# A helical minibinder against the TipAS antibiotic-recognition domain

A phenylalanine at the end of a helix marks this site on the bacterial TipAS antibiotic-recognition domain-containing protein, and side chains from every helix of a 74-residue minibinder gather around it. All structures and outcomes here come from computation, not experiment.

Target sequence: MLEIFPEFGAMRTFQAQDEKVRTQVCRLQEFITDHFYDCTDDILKSLGEMYAADGRFKETIDRAGGEGTAEFVRKSIEAYLL

Starting binder: SRFRRVARAAARRVARKNPEIARMMRRWLEENAEEAEREFEEEGWDDPALSEEQAVDRLLIVIGHYFLVELLAQ

This is the structural model for those sequences.
Amino acid sequence: MLEIFPEFGAMRTFQAQDEKVRTQVCRLQEFITDHFYDCTDDILKSLGEMYAADGRFKETIDRAGGEGTAEFVRKSIEAYLL
Amino acid sequence: SRFRRVARAAARRVARKNPEIARMMRRWLEENAEEAEREFEEEGWDDPALSEEQAVDRLLIVIGHYFLVELLAQ
């Protein structure tokens, strides 16, 4: 199940605090931590900001999940870390 | 070059967690080496005052993360 961003896109209409959305943020953080580098909460926050602000990240994520997916991921991470 | 040394160190760190993803990232970096090295220099991470560990962290979080986003977008 490596379709993390398409799955985020499928739940774009959910509230950022929704349990399904919170589970998806956890999956993202756990995947990065288990397979890439230790994705601390501080790093996860920065990733969300990068996804929305950096055109290359934003375009890739929005292509995968639909328009607005990268911004939804940013908001979802922000809500998760509150 | 410093980029190539840092990229090898980054791949070794990823391999401790997942050797297959490390090989995929290394291949991706090789295929995109010119752009990746340019970004590494533009971000200032080839600065000798920056420790190798710090440079590896930044390469992974930004440049390596672009590979990861492509992987997770499939």

That phenylalanine is target F36. The binder's third helix runs past it across a largely hydrophobic surface, with target D54 and R56 at one edge. Each trial is compared with the reference, the best design so far.

## Trial 1: H65→Y + L71→Y

On helix 3, binder H65 sits among target I32, L47 and F57 and hydrogen-bonds to Y37 and Y51. Binder L71 only grazes target L2 and F31. The double mutant is far inferior by the score and cannot be placed reliably. Tyrosine may be too large for the histidine's pocket, but the two effects cannot be separated.

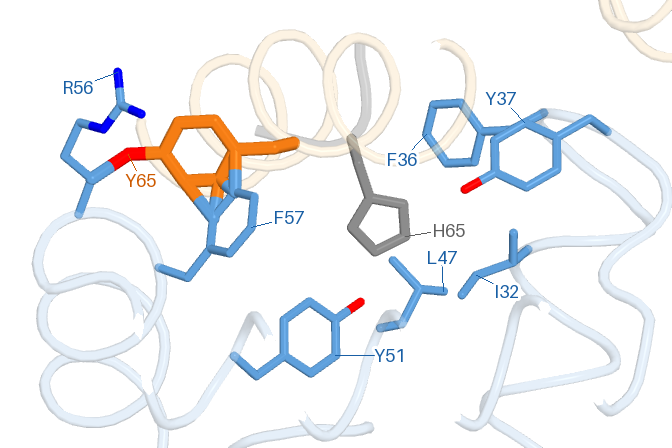
H65→Y among target I32, Y37, L47, Y51 and F57, with the old side chain gray, the new one orange and target residues blue. In every panel, a dashed line is a polar contact in that particular model; the description keeps to bonds found in a majority of the models.

## Trial 2: Y66→R

Binder Y66, on helix 3, lies against target R56 and F57. With arginine, predicted binding is reduced. In this model R66 loses that packing and brings its positive charge near target R56, probably incurring repulsion with little in return.

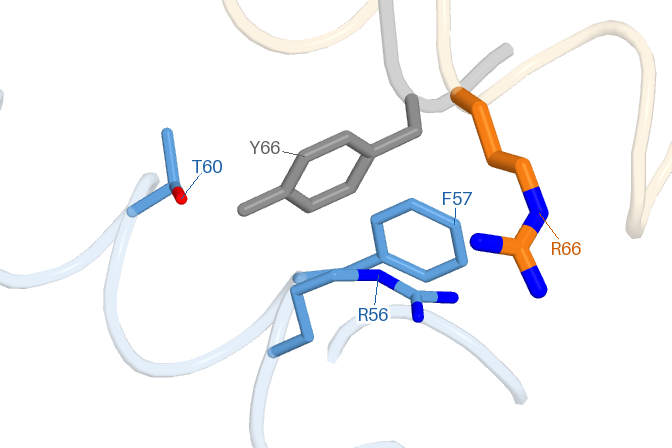
Y66→R beside target R56, F57 and T60.

## Trial 3: N18→D + I61→L

Binder N18, in the loop after helix 1, hydrogen-bonds to target H35, while I61 on helix 3 touches target Y37 and I43. The modelled interface improves, and both mutations enter the reference. Each new residue keeps the same partners. Aspartate may accept a stronger hydrogen bond, or leucine may fit more comfortably; this trial alone cannot tell.

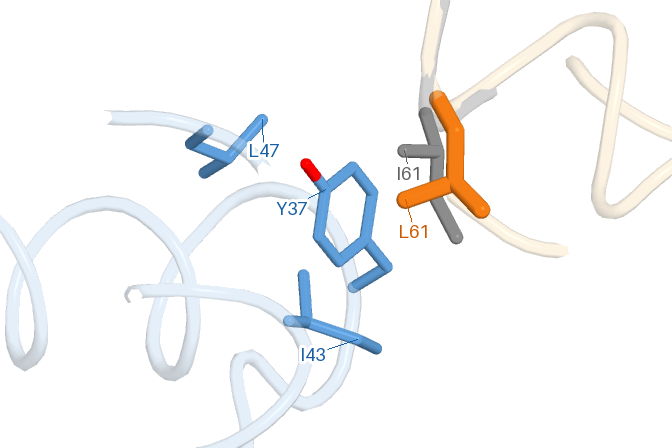
I61→L beside target Y37, I43 and L47.

## Trial 4: M25→I + A73→M

Binder M25 reaches from helix 2 to target F36, and A73, near the end of helix 3, skims target F5, P6, T60 and A64. The pair is predicted to impair binding severely. M73 settles along target L2 through P6, but I25 makes no lasting contact, and binder L60 and L68 also leave F36. Uncovering that ring is a plausible cause, though either mutation could be responsible.

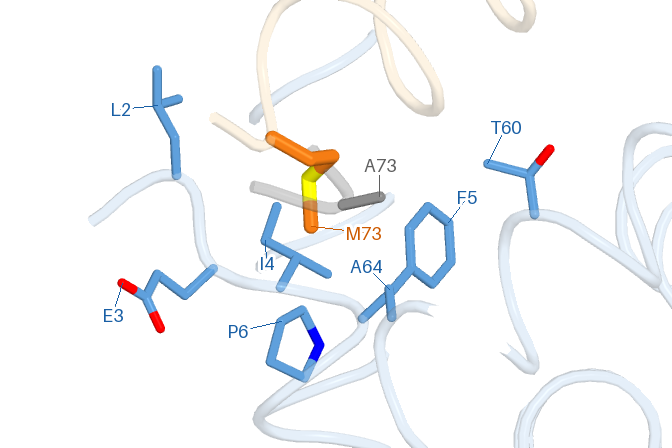
A73→M with target L2 through P6, T60 and A64.

## Trial 5: K17→L + A73→R

Binder K17, on helix 1, stretches along target T33 through Y37, hydrogen-bonding to the T33 backbone and forming a salt bridge with D38. Binder A73 has only its light contact around target F5 and P6. Predicted binding is greatly reduced, and no dependable pose emerges. Leucine cannot make the lysine's polar bonds, although the arginine may contribute too.

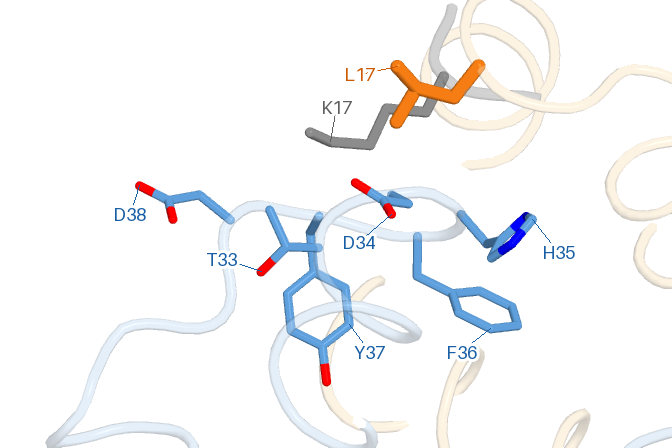
K17→L alongside target T33 through D38.

## Trial 6: E35→W

On helix 2, binder E35 forms a salt bridge with target R56. Predicted binding is essentially unchanged, so the reference stays. Tryptophan rests against R56 while binder E70 takes over the salt bridge, apparently an even trade.

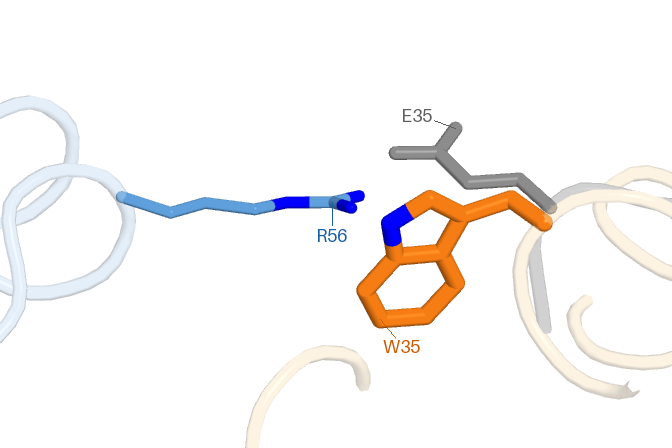
E35→W next to target R56.

## Trial 7: A73→S

Binder A73, on the fringe of target F5, P6, T60 and A64, now changes alone. The serine variant is superior by the score and becomes the reference. S73 still only brushes the target, and binder E70 gains a salt bridge with target R56. The local contacts do not explain the gain.

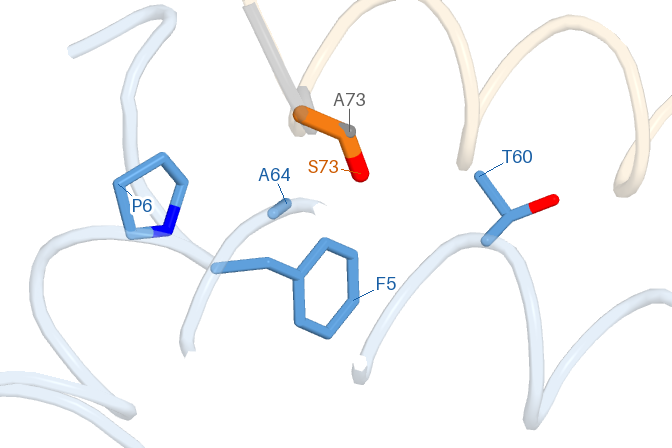
A73→S near target F5, P6, T60 and A64.

## Trial 8: Y66→D

In this reference, binder Y66 contacts target R56 and F57 and hydrogen-bonds to D54. The modelled interface deteriorates sharply. D66 forms a salt bridge with R56, but the bond to D54 is gone and binder H65 loses target I32. A carboxylate near D54, together with the disturbed histidine, may cost more than the ion pair returns.

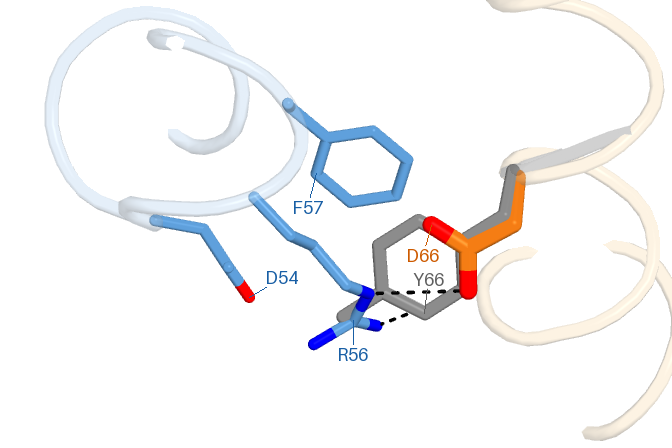
Y66→D with target D54, R56 and F57.

## Trial 9: G64→E

Binder G64, on helix 3, makes only glancing contact with target F36. The glutamate variant is predicted to bind far more weakly. E64 presses against target F36 and Y37, while binder M25 loses F36 and K17 loses packing against target T33 and D34. Glycine probably leaves room that its neighbours need to close around the ring.

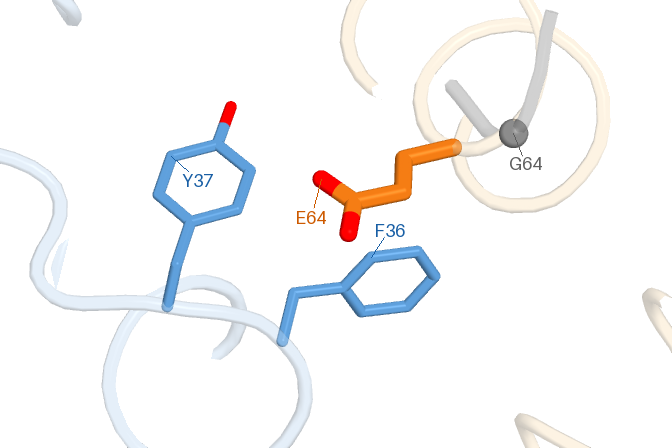
G64→E beside target F36 and Y37.

## Trial 10: V14→I

Binder V14 meets target F36 from helix 1. Isoleucine adds just one carbon, yet is far inferior by the score. It scarcely reaches target H35 and F36, and binder K17 loses its hydrogen bond to the T33 backbone. The extra bulk seems to shift helix 1 out of place.

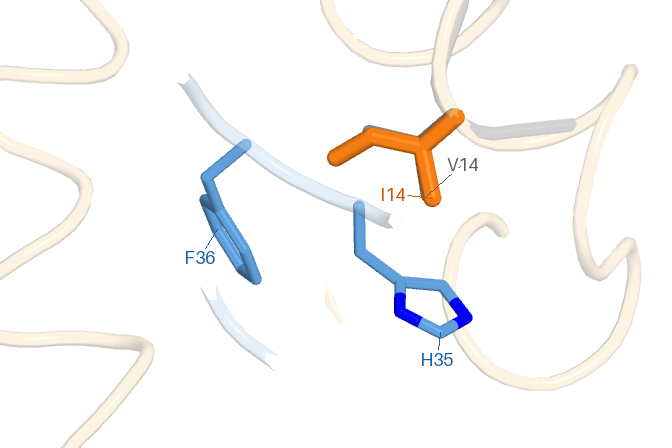
V14→I near target H35 and F36, with the old binder laid onto the new pose.

## Trial 11: L60→R

On helix 3, binder L60 leans against target F36 and Y37. Arginine is predicted to impair binding greatly. There is no trustworthy pose to inspect, but a long, charged side chain is presumably hard to bury against these rings.

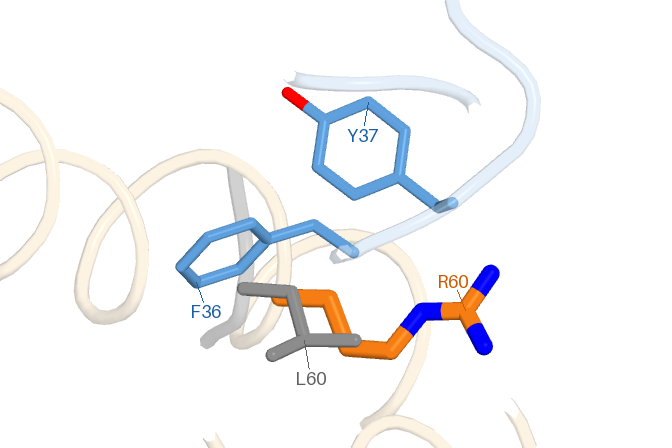
L60→R with target F36 and Y37.

## Trial 12: Y66→R

Binder Y66 still touches target D54, R56 and F57, and the mutation of trial 2 now joins D18, L61 and S73. Here predicted binding is improved, and R66 is carried forward. It remains near the like charge of target R56, but this time keeps its packing against R56 and F57, while binder E39 replaces E70 as the salt-bridge partner of R56. The retained packing may explain the reversal, though how the background permits it is unclear.

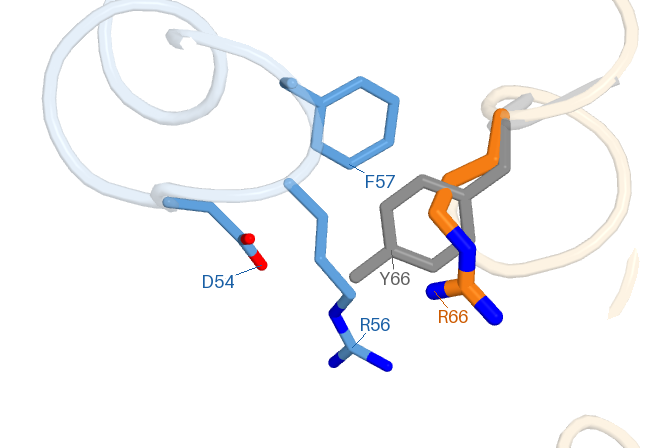
Y66→R among target D54, R56 and F57.

## Trial 13: K17→T

Binder K17 spans target T33 through D38, with its backbone hydrogen bond and salt bridge. With threonine, the modelled interface deteriorates badly. T17 reaches only target H35 and the D34 backbone; binder V14 loses F36, and binder D18 loses its hydrogen bond to H35. Together with trial 5, this suggests that lysine's length and charge secure this whole corner.

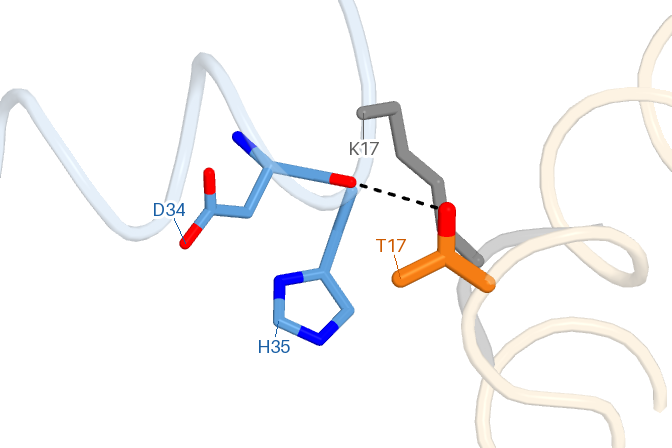
K17→T near target D34 and H35, with the old binder laid onto the new pose.

## Trial 14: M25→L

Binder M25 is part of the cover over target F36. Leucine is about level by the score, and the reference keeps methionine. L25 holds the contact that I25 loses in trial 4, so reaching the ring may matter more than having methionine itself.

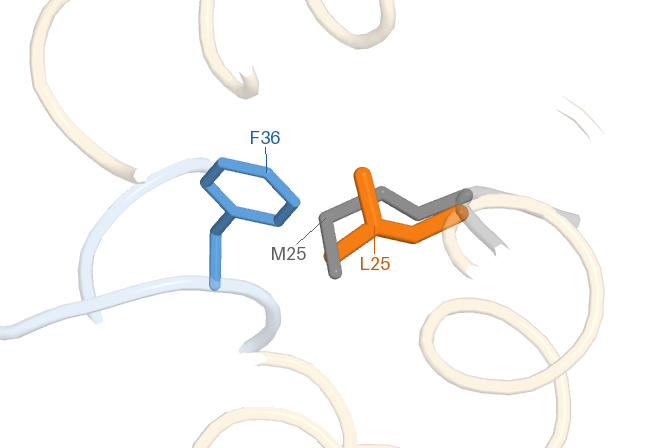
M25→L beside target F36.

## Trial 15: E43→R

Binder E43, on helix 2, has no persistent contact with the target. The arginine variant is predicted to bind more tightly and becomes the reference. R43 forms a salt bridge with target D54, while binder L60 regains target Y37 and binder V62 meets target M50. Complementing the charge of D54 is the likely benefit, even though binder E39 now lies near that acid.

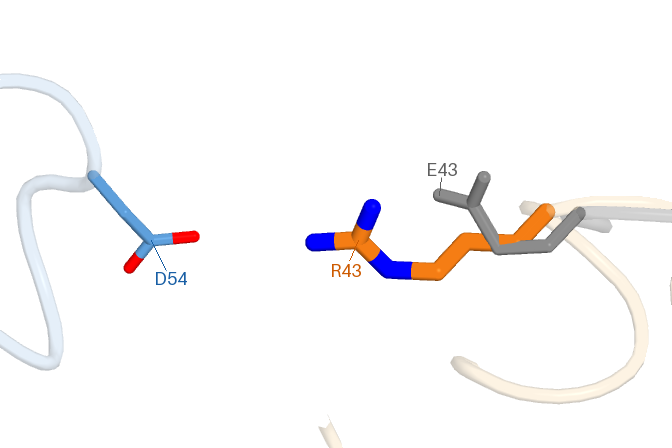
E43→R next to target D54.

## Trial 16: L61→I

This mutation restores the starting residue where binder L61 touches target Y37 and I43. Predicted binding is effectively unchanged, and leucine stays. Isoleucine keeps the same partners. The position seems to accept either isomer, which points to N18→D as the useful half of trial 3, although the background has since changed.

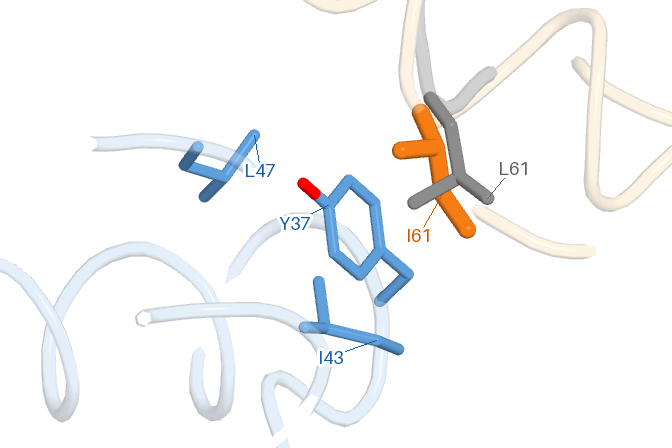
L61→I beside target Y37, I43 and L47.

## What this target wants from a binder

The best design comes from trial 15. It carries N18→D + E43→R + I61→L + Y66→R + A73→S, has a confidently modelled interface and is far superior to the start by the score.

Final binder: SRFRRVARAAARRVARKDPEIARMMRRWLEENAEEAEREFEERGWDDPALSEEQAVDRLLLVIGHRFLVELLSQ

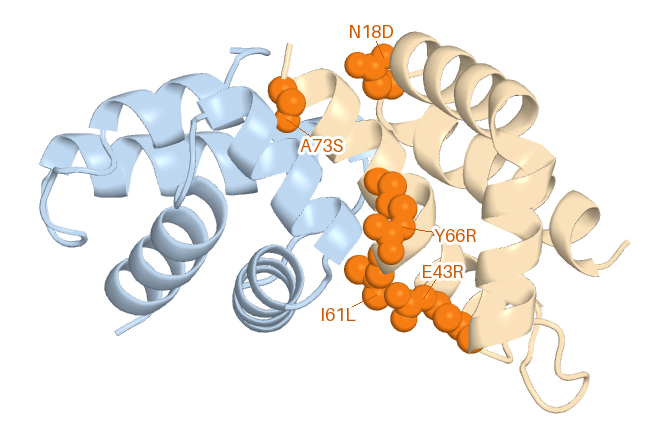
The final complex, with the target pale blue, the binder pale orange and side chains that differ from the start as orange spheres.

The predictions favor a close hydrophobic collar around target F36, built from binder V14, I21, M25, L60, F67 and L68, with G64 leaving room. Leucine also serves at 25, and either leucine or isoleucine suits nearby 61. Beside the collar, they favor lysine at 17 to reach the target's T33 backbone and D38, and probably aspartate at 18 for target H35.

Along helix 3, binder H65 bonds to target Y37 and Y51, V69 fills the patch around target F5 and F57, and L72 makes backbone hydrogen bonds with target I4 and F5. These roles rest on the models, since none of these binder residues is mutated alone. At 73, serine is preferred to alanine.

At the charged edge, the final model pairs binder R43 and R66 with target D54, and binder E39 with target R56. Arginine at 66 is favored only in the background where it also keeps its packing.

The predictions argue against extra bulk at binder position 14, arginine at 60, glutamate at 64, aspartate at 66 and a shorter, uncharged residue at 17. Above all, they favor keeping the fit around F36 intact, even when a mutation offers new contacts elsewhere.